# An antibody Fv against a Bursaphelenchus cystatin domain-containing protein

Target sequence: MVGGAMCGGYTEQDPNSAEFKPWVEKAVHNYNKQANHANLHRLVKVHSLHTQVVAGTNYKIKFDVGETNKKNNGNEQINGDEDVSNVKTVTAVIFHQPWTNTEEYKFE

Starting Fv, with heavy chain (HC) and light chain (LC) each numbered sequentially: VH: EVKLEESGGGLVQPGGSMKLSCVASRFTDDVILYNWVRQSPEKGLEWVAQILIESFGSATHYAESVKGRFTISRDDSKSSVYLQMNNLRAEDTGIYYCTGNNFDNWGQGTLVTVSA VL: DIVMTQAAPSVPVTPGESVSISCRSSKSFSLMPNPDELYWFLQRPGQSPQLLIYRVSNRASGVPDRFSGSGSGTAFTLRISRVEAEDVGVYYCMQLLEKQFTFGAGTKLELK

A model of the two together, with the target as the first chain:
């Protein structure tokens, strides 16, 4: 479990709770914001959400996304019921430090 | 476990320069930021600077007392974090620690003495 | 800047006693977007600081449950029940509420 006195390891959280569901939504939104996706992807399933205390909060969210037929051009929106193809699993890592107004995303 | 080891401290005259190093046994995904914190009898513990991992743009933040004089940097190929200190003042004297994440892992410190 | 004040510079104890160490903030944490970023550290003689408590009340990994933290607003407390000889050292509080992270001046726990 703990090596070298590291604290604030990842703690599992309920991704459907009022506190954490917005972070799942932000993860999917920022996944679509990557300019190299021609079509919008929507959330299919959330597998897990973990948090880590890091002078701020680091979120690690594992979820499935599916490609919709809606274009990723700023003019269309996900409703949540679109037909999907090419479902794949993505892990988002999000660093949030409120006092510096920092919110950084990476996808694995 | 990740071990942190600072080096590069010593005696320096006011106005001089010095570069500190912090070597981590390895960089990992779980340590997303590093800090420098210094300690002196006069001022106690003081946070100095912070740098994020490369995948978050290696963004930096500094204490007001060191802005413009100190530069934090990193070299991922060497698992190292650095603190370049310029235009040193007597009040910069202290033990300098490298820490990760939420200050949950500290090196042993390296002593910097700024004295004429 | 937020000033963190630890009014007692030293507290003598006998092993087995319980003690409390106070930390006060010049600005209410309740006014901040991240109102629980209060941390406690122990620095044993000749050693680096060690994180004990993060976000007011959460024990760091490997920290015995005789250590507990509490508080809100401007007043925070670290409680050590049944003090042991290994608990000797200087205890610091720290805030991460604004860009300038600041520490208290420390409270030294000494054996009588």
């Amino acid at each position: 479990m703990v090596g070298g006195a590291m604290c604030g390891g990842y703690t599992e959280q309920d991704p459907n709770s009022a506190e954490f569901k917005p972070w799942v939504e932000k993860a999917v939104h920022n996944y679509n914001k990557q300019a190299n996706h021609a079509n919008l992807h929507r959330l299919v399933k959330v597998h897990s959400l973990h948090t880590q205390v890091v002078a701020g909060t680091n979120y690690k969210i594992k979820f499935d996304v599916g490609e919709t037929n809606k274009k990723n051009n700023g003019n269309e929106q996900i409703n949540g019921d679109e037909d999907v193809s090419n479902v794949k699993t993505v892990t988002a890592v999000i660093f949030h430090q409120p006092w510096t107004n920092t919110e950084e995303y990476k996808f694995e | 476990e990740v071990k942190l080891e600072e080096s590069g401290g010593g005696l320096v005259q006011p106005g001089g320069s010095m570069k500190l190093s912090c070597v981590a046994s390895r960089f990992t995904d779980d340590v997303i930021l590093y800090n420098w914190v210094r300690q002196s009898p006069e001022k106690g513990l003081e946070w100095v600077a912070q740098i994020l991992i490369e995948s978050f743009g290696s963004a930096t933040h500094y204490a007001e007392s060191v802005k413009g004089r100190f530069t934090i940097s990193r070299d991922d190929s060497k698992s190292s974090v650095y603190l370049q200190m310029n235009n040193l003042r007597a009040e910069d004297t202290g033990i300098y620690y490298c820490t990760g994440n939420n200050f949950d892992n500290w090196g042993q410190g390296t002593l910097v003495t700024v004295s004429a | 800047d937020i000033v963190m004040t630890q009014a007692a510079p030293s507290v003598p104890v006998t092993p087995g006693e319980s003690v409390s160490i106070s930390c006060r903030s010049s600005k209410s944490f309740s006014l901040m977007p991240n109102p629980d970023e209060l941390y406690w550290f122990l620095q044993r003689p000749g050693q680096s600081p060690q994180l004990l408590i993060y976000r007011v009340s959460n024990r760091a990994s490997g920290v015995p449950d005789r250590f507990s933290g509490s508080g809100s607003g401007t007043a925070f407390t670290l409680r050590i029940s049944r003090v042991e000889a290994e608990d000797v050292g200087v205890y610091y509080c720290m805030q991460l509420l604004e860009k300038q992270f600041t520490f208290g001046a420390g409270t030294k726990l000494e054996l009588k």

All structures and binding outcomes here were estimated computationally, and none has been measured.

## HC Ser55 to Ala, HC Asp104 to Leu, LC Arg55 to Asn

This variant was predicted to leave the Fv far less able to bind than the starting design. In CDR-L2, Arg55 had lain against target Val53 and hydrogen-bonded to Thr57 and the Gly56 backbone, which the shorter Asn would struggle to reach. HC Asp104 had touched target Cys7, while HC Ser55 only grazed target Lys106. No reliable complex emerged, so the culprit remained uncertain.

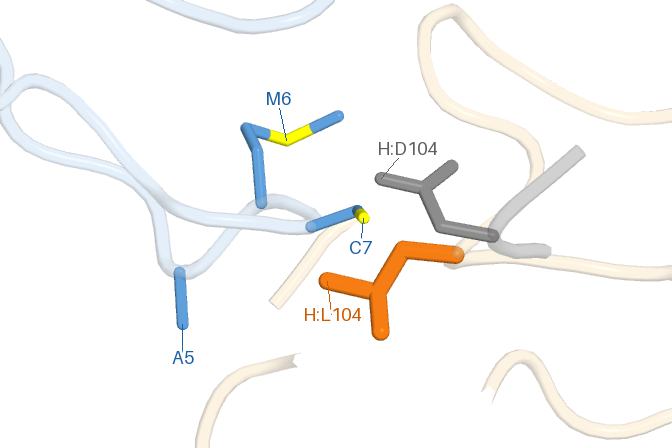
HC Asp104 to Leu near target Ala5, Met6 and Cys7, with the old side chain gray, the new one orange and the target blue. Dashes in these pictures mark polar contacts in a single prediction; the text goes by what most predictions agree on, which may be fewer bonds.

## HC Val31 to Ile, HC Asn102 to Ala, LC Leu96 to Met

In a word, the prediction was better, and this became the running best. In CDR-H3, Ala102 kept Asn's contacts with target Val53 and Val54, and a methyl group plausibly suited those valines better than an amide. LC Met96 retained target Ala55 but lost Trp99, and HC position 31 stayed out of contact. Elsewhere, LC Lys99 picked up target Thr100. No single mutation could be credited.

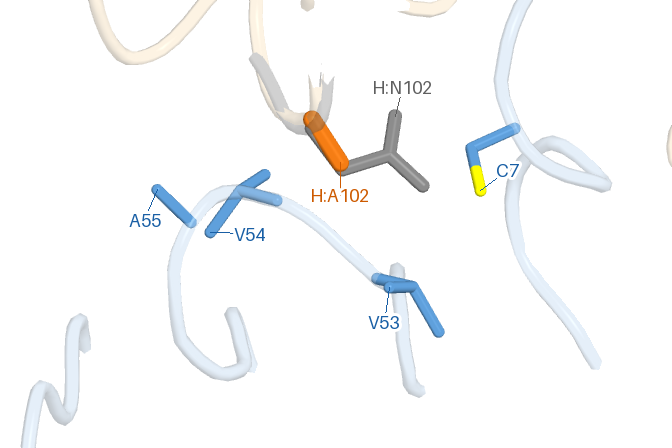
HC Asn102 to Ala beside target Cys7, Val53, Val54 and Ala55.

## HC Asp29 to Glu, LC Phe29 to His, LC Asn34 to Asp, LC Phe101 to Ile

Computed affinity was far lower than that of the running best. HC Asp29 had sat near target Glu108, and Glu would preserve that clash of like charges. LC Asn34 had rested on target Pro98 and LC Phe101 on target Trp99, while LC Phe29 made no lasting contact. The variant could not be placed convincingly, which left the loss unexplained.

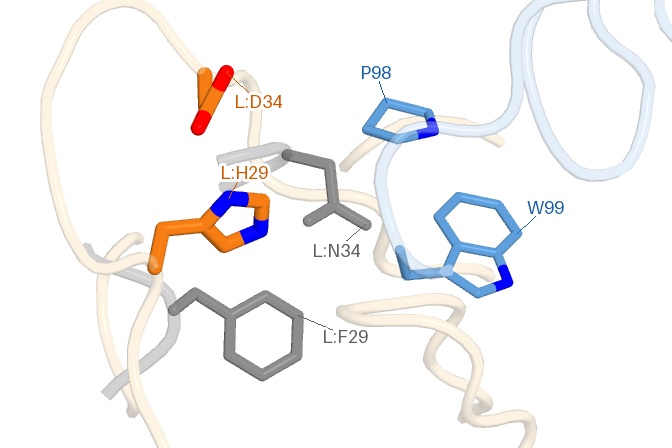
LC Asn34 to Asp and Phe29 to His, overlaid on the earlier pose with target Pro98 and Trp99.

## HC Leu52 to Phe, HC Ser55 to Thr

Engineered into the running best, these CDR-H2 mutations greatly loosened predicted binding. Leu52 had packed against target Phe95, and Ser55 had hydrogen-bonded to target Lys106. A larger ring and an added methyl may have crowded the loop against these strands, though there was no trustworthy model in which to check.

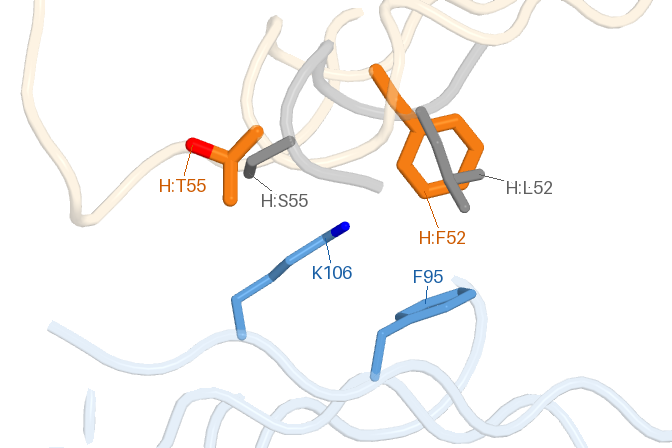
HC Leu52 to Phe and Ser55 to Thr with target Phe95 and Lys106.

## HC Tyr34 to Met, LC Phe101 to Ile

Following these mutations, modelled binding was enhanced, and both were carried forward. In CDR-L3, Ile101 gave up the contact Phe had made with target Trp99, and HC position 34 had no persistent contact before or after. HC Asp30 newly met target Tyr10. The contacts hardly explained the gain, which may have come from repacking within the Fv.

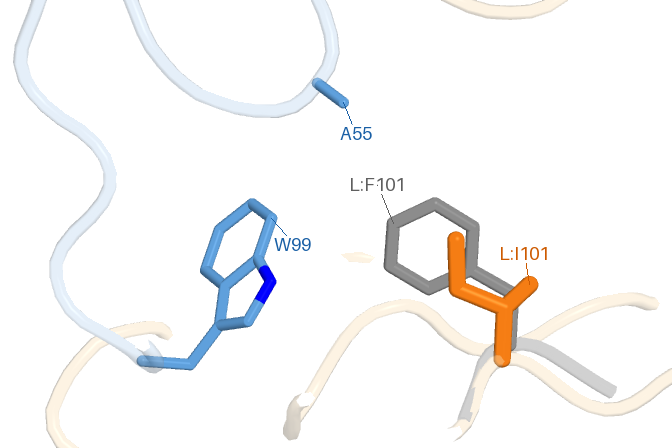
LC Phe101 to Ile near target Ala55 and Trp99.

## HC Asn101 to Gly, LC Asn34 to Asp

Grafting this pair onto the running best sharply loosened its predicted grip. HC Gly101 traded Asn's packing on target Val54 for a main-chain hydrogen bond with Ala55, and LC residue 34 shifted from target Trp99 to Pro98. HC Ala102 also lost Val54. In this setting, the new bond and relief of the repulsion between HC Asp29 and target Glu108 apparently did not compensate.

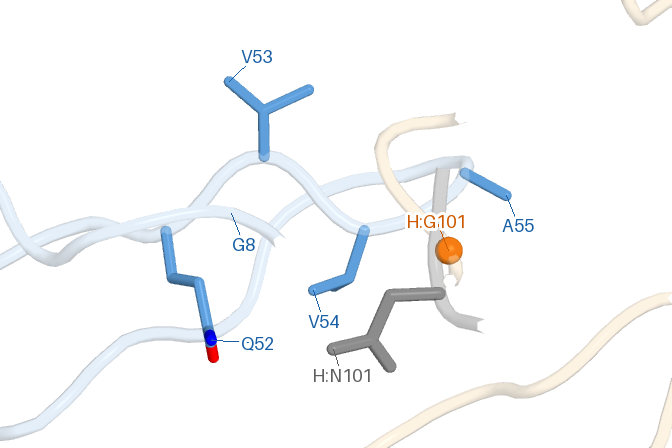
HC Asn101 to Gly beside target Gln52, Val53, Val54 and Ala55.

## LC Asn34 to Asp, LC Lys99 to Asn

This variant was expected to leave the Fv much less able to bind. Asn34 in CDR-L1 had touched target Trp99, and Lys99 in CDR-L3 the adjacent Thr100. Both mutations made the light chain more negative beside this target loop, but without a dependable pose I could not tell whether that mattered.

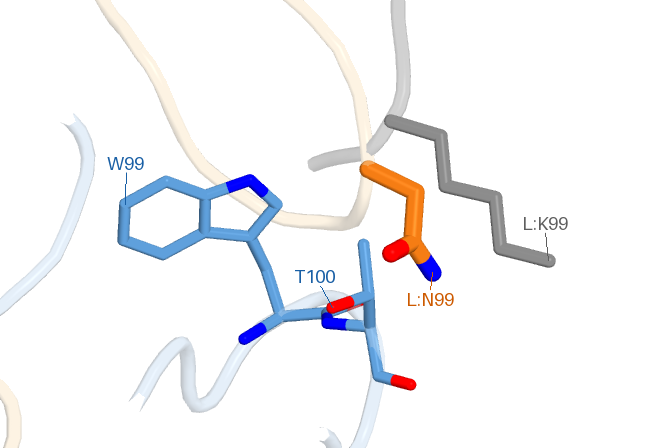
LC Lys99 to Asn, overlaid on the earlier pose with target Trp99 and Thr100.

## HC Gly57 to Asn, HC Asn101 to Gly, LC Asn34 to Asp

I would sum up this prediction as worse. HC Gly101 again bonded to the target Ala55 backbone, HC residues 101 and 102 lost Val54, and LC Asp34 moved to Pro98. LC Lys99 gained a main-chain hydrogen bond with target Trp99. The setback was milder than with Gly101 and Asp34 alone, so HC Asn57, which stayed off the target, presumably helped indirectly.

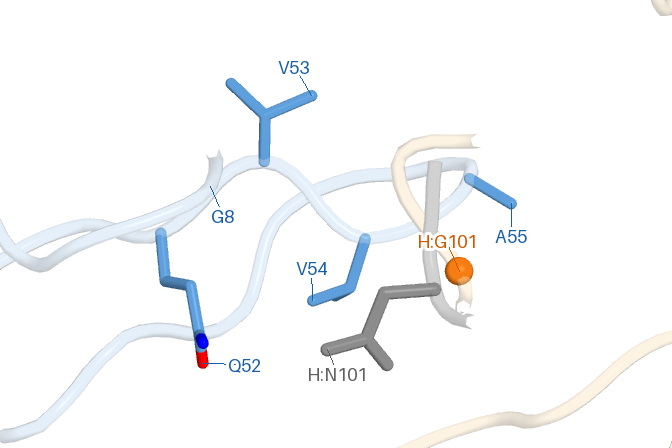
HC Asn101 to Gly near target Gly8 and the stretch from Gln52 to Ala55.

## HC Asp30 to Glu, HC Ile32 to Leu, LC Asn34 to Ser, LC Glu37 to Met

Predicted affinity fell far below that of the running best. In CDR-H1, Asp30 had touched target Tyr10 and made a backbone hydrogen bond to Gln52, while Ile32 nestled among Val54, Asn58 and Phe95. LC Asn34 and Glu37 had both met target Trp99. Even Leu's different branching might spoil a close fit, but no credible complex was available to separate the effects.

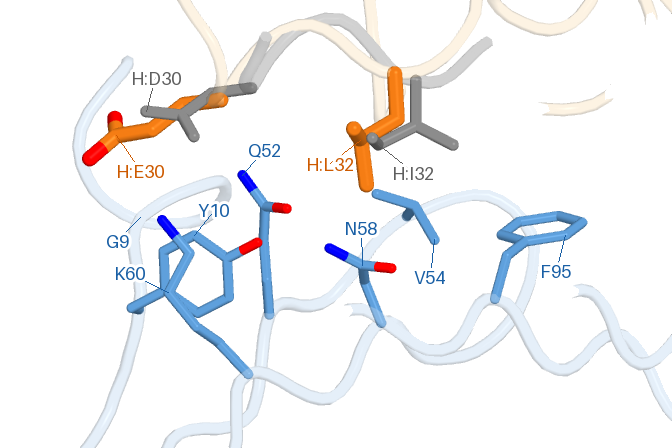
HC Ile32 to Leu and Asp30 to Glu with target Tyr10, Gln52, Val54, Asn58 and Phe95.

## LC Asn34 to Asp, LC Asp36 to Thr, LC Arg55 to Ser

Built into the running best, these mutations loosened modelled binding. Ser55 kept none of Arg's contacts with target Val53, Gly56 and Thr57, a likely cost of so short a side chain. Asp34 moved to target Pro98, and position 36 remained uninvolved.

Target Trp99 gained HC Gln50, LC Ile101 and a backbone bond with LC Lys99, but lost LC Glu37. HC Leu33 and Ala102 also slipped off target Ala55 and Val54, respectively.

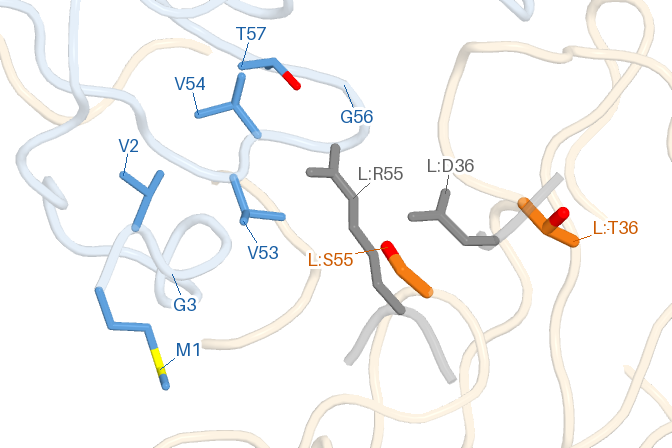
LC Arg55 to Ser and Asp36 to Thr with target Val53, Gly56, Thr57 and the N-terminal residues.

## HC Ser55 to Thr, LC Tyr39 to Pro, LC Ser61 to Gln

After these mutations, computed binding was greatly reduced. HC Thr55 still touched target Lys106 but lost Ser's hydrogen bond, and LC Gln61 newly reached target Met6. LC Tyr39 had only brushed target Val53 and Val54, and Pro lost even that. With no backbone NH, proline may also have distorted the base of CDR-L1.

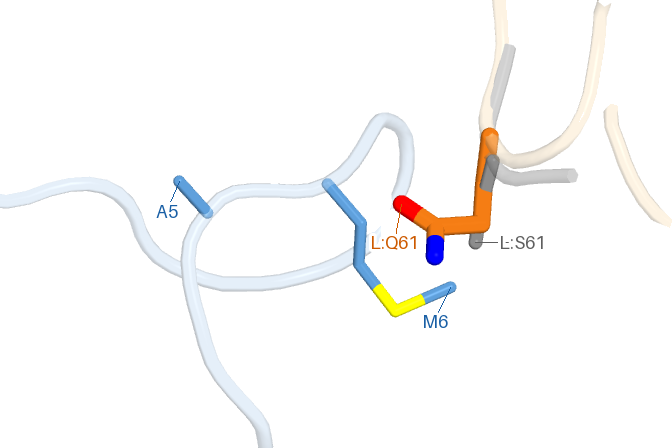
LC Ser61 to Gln beside target Ala5 and Met6.

## HC Asn101 to Gly, LC Ser30 to Asn, LC Asn34 to Asp, LC Lys99 to Asn

Adding this set improved the predicted grip, making it the running best. HC Gly101 exchanged target Val54 for the Ala55 backbone bond. LC Asn99 kept target Thr100 and formed a main-chain bond with Trp99, while LC Asp34 moved to Pro98. LC position 30 still had no stable contact.

LC Glu37 now hydrogen-bonded to the target Gly56 backbone, and HC Gln50 and LC Ile101 closed on Trp99. HC Asp30, Leu33 and Ala102 lost target Tyr10, Ala55 and Val54, respectively.

Asp34 had fared badly when paired with only Gly101 or only Asn99. The benefit therefore seemed to depend on the combination, perhaps because it engaged the backbone of both target loops, although an indirect role for Asn30 could not be excluded.

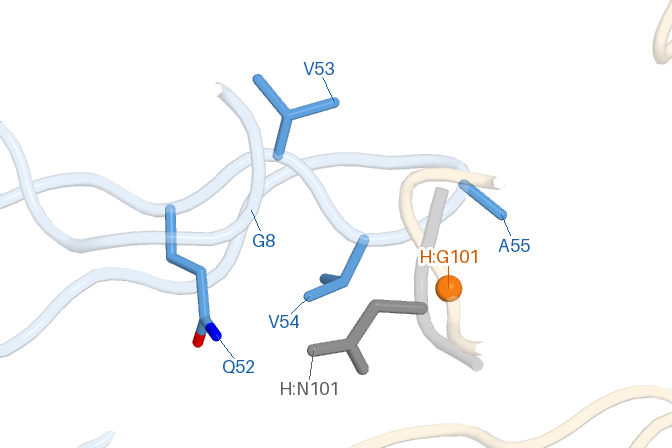
HC Asn101 to Gly with target Gly8 and residues Gln52 to Ala55.

## LC Glu98 to Trp, LC Gln100 to Tyr

This variant was predicted to leave the Fv far less able to bind. Both CDR-L3 residues had only skimmed target Trp99. Bulky aromatics on either side of LC Asn99 may have disturbed its backbone bond, though the complex was too uncertain to show this.

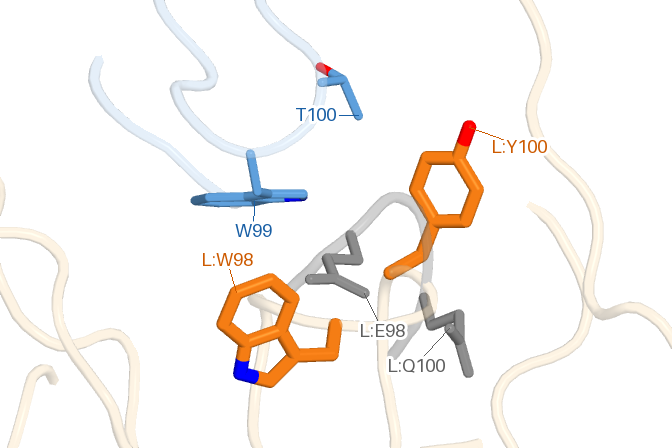
LC Glu98 to Trp and Gln100 to Tyr near target Trp99 and Thr100.

## HC Ser55 to Met, LC Pro33 to Tyr

The word for this prediction was neutral, and the running best stood. HC Met55 lost the hydrogen bond to target Lys106 but packed on both Lys106 and Val93, plausibly an even trade. LC position 33 remained out of contact. HC Trp47 gained target Trp99, while HC Phe56 lost Tyr105.

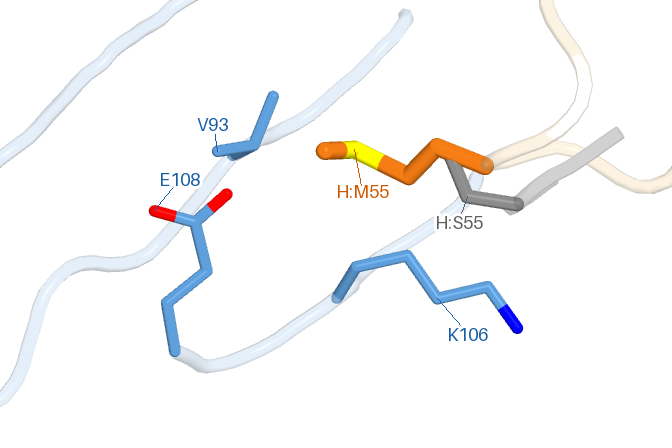
HC Ser55 to Met with target Val93, Lys106 and Glu108.

## HC Leu33 to Tyr, HC Asp104 to Ala, LC Tyr39 to Phe, LC Met96 to Leu

Modelled affinity was much lower than the running best's. HC Leu33 had fitted against target Val54 and Phe95, where Tyr might be too large. HC Asp104 had met target Cys7, LC Met96 had contacted Ala55 and Trp99, and LC Tyr39 had grazed Val53 and Ala55. With no convincing pose, the cause stayed open.

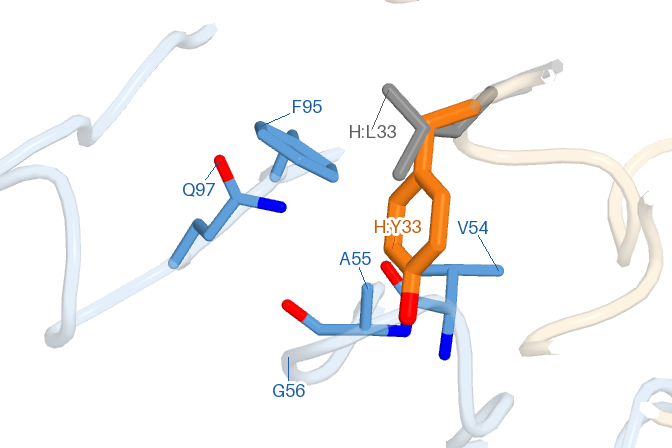
HC Leu33 to Tyr, overlaid on the earlier pose with target Val54, Ala55, Gly56, Phe95 and Gln97.

## HC Ser55 to Met, LC Phe29 to His, LC Met32 to Pro

Introduced into the running best, these mutations roughly preserved predicted binding and were not kept. HC Met55 again swapped the hydrogen bond for packing on target Val93 and Lys106, and neither LC position engaged the target. HC Asp30 regained target Tyr10, while HC Phe56 lost Tyr105 and LC Tyr54 lost Cys7.

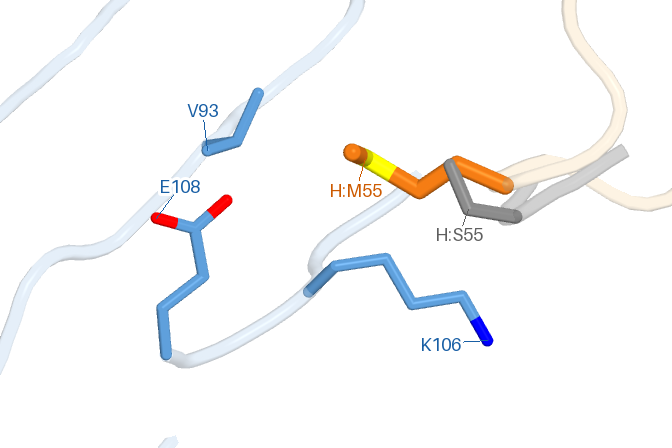
HC Ser55 to Met beside target Val93, Lys106 and Glu108.

## HC Asp104 to Asn, LC Arg55 to Lys, LC Leu97 to Pro, LC Asn99 to Tyr

Following these mutations, expected binding dropped steeply, and no reliable complex emerged. Lys kept Arg55's charge but lacked the guanidinium that can bridge target Gly56 and Thr57. LC Pro97 and Tyr99 could have reshaped CDR-L3, where Leu97 had brushed target Trp99 and Asn99 had held Trp99 and Thr100. HC Asp104, against target Cys7, lost its charge. Any of these might have contributed.

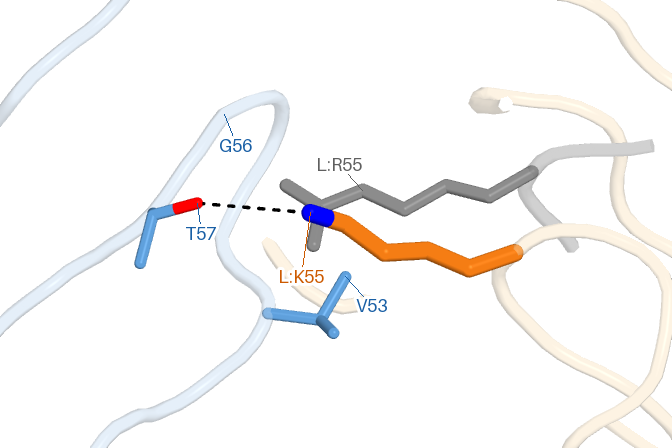
LC Arg55 to Lys with target Val53, Gly56 and Thr57.

## The overall best design

The best design carried HC Ile31, Met34, Gly101 and Ala102 with LC Asn30, Asp34, Met96, Asn99 and Ile101. It was predicted to bind far better than the start, with a confidently modelled interface.

Final sequence: VH: EVKLEESGGGLVQPGGSMKLSCVASRFTDDIILMNWVRQSPEKGLEWVAQILIESFGSATHYAESVKGRFTISRDDSKSSVYLQMNNLRAEDTGIYYCTGGAFDNWGQGTLVTVSA VL: DIVMTQAAPSVPVTPGESVSISCRSSKSFNLMPDPDELYWFLQRPGQSPQLLIYRVSNRASGVPDRFSGSGSGTAFTLRISRVEAEDVGVYYCMQMLENQITFGAGTKLELK

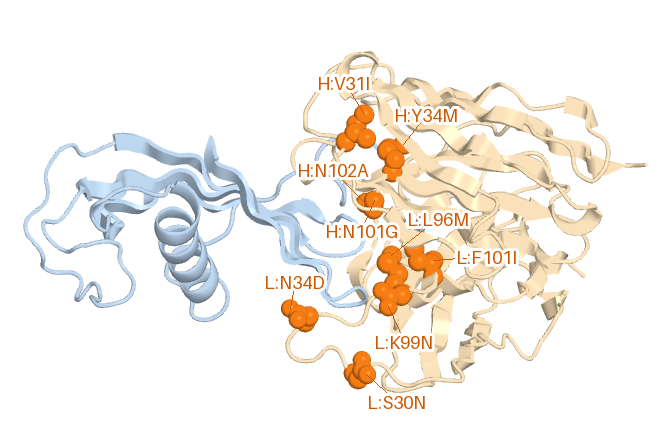
The final complex, with the target pale blue, the Fv pale orange and side chains that differ from the start as orange spheres.

## What this target wants

The predictions favor nonpolar packing around target Phe95, from HC Ile32, Leu33, Leu52 and Phe56. Next to that patch, HC position 55 can offer Ser to bond with target Lys106 or Met to pack against it.

Along target Val53 to Thr57, they favor small residues at HC 101 and 102, with LC Arg55 and Glu37 supplying hydrogen bonds. Target Trp99 is best enclosed by HC Gln50 and LC Leu31, Met96 and Ile101, with LC Asn99 bonding to its backbone. HC Gly101, LC Asp34 and LC Asn99 should travel together, along with LC Asn30.

The models argue against replacing LC Arg55, LC Tyr39 or HC Asp104, which meets target Cys7. They also disfavor Thr at HC 55, larger aromatics at HC 33 or 52, and new aromatics at LC 98 to 100. Each of these was tried only alongside other mutations, so the warnings are provisional.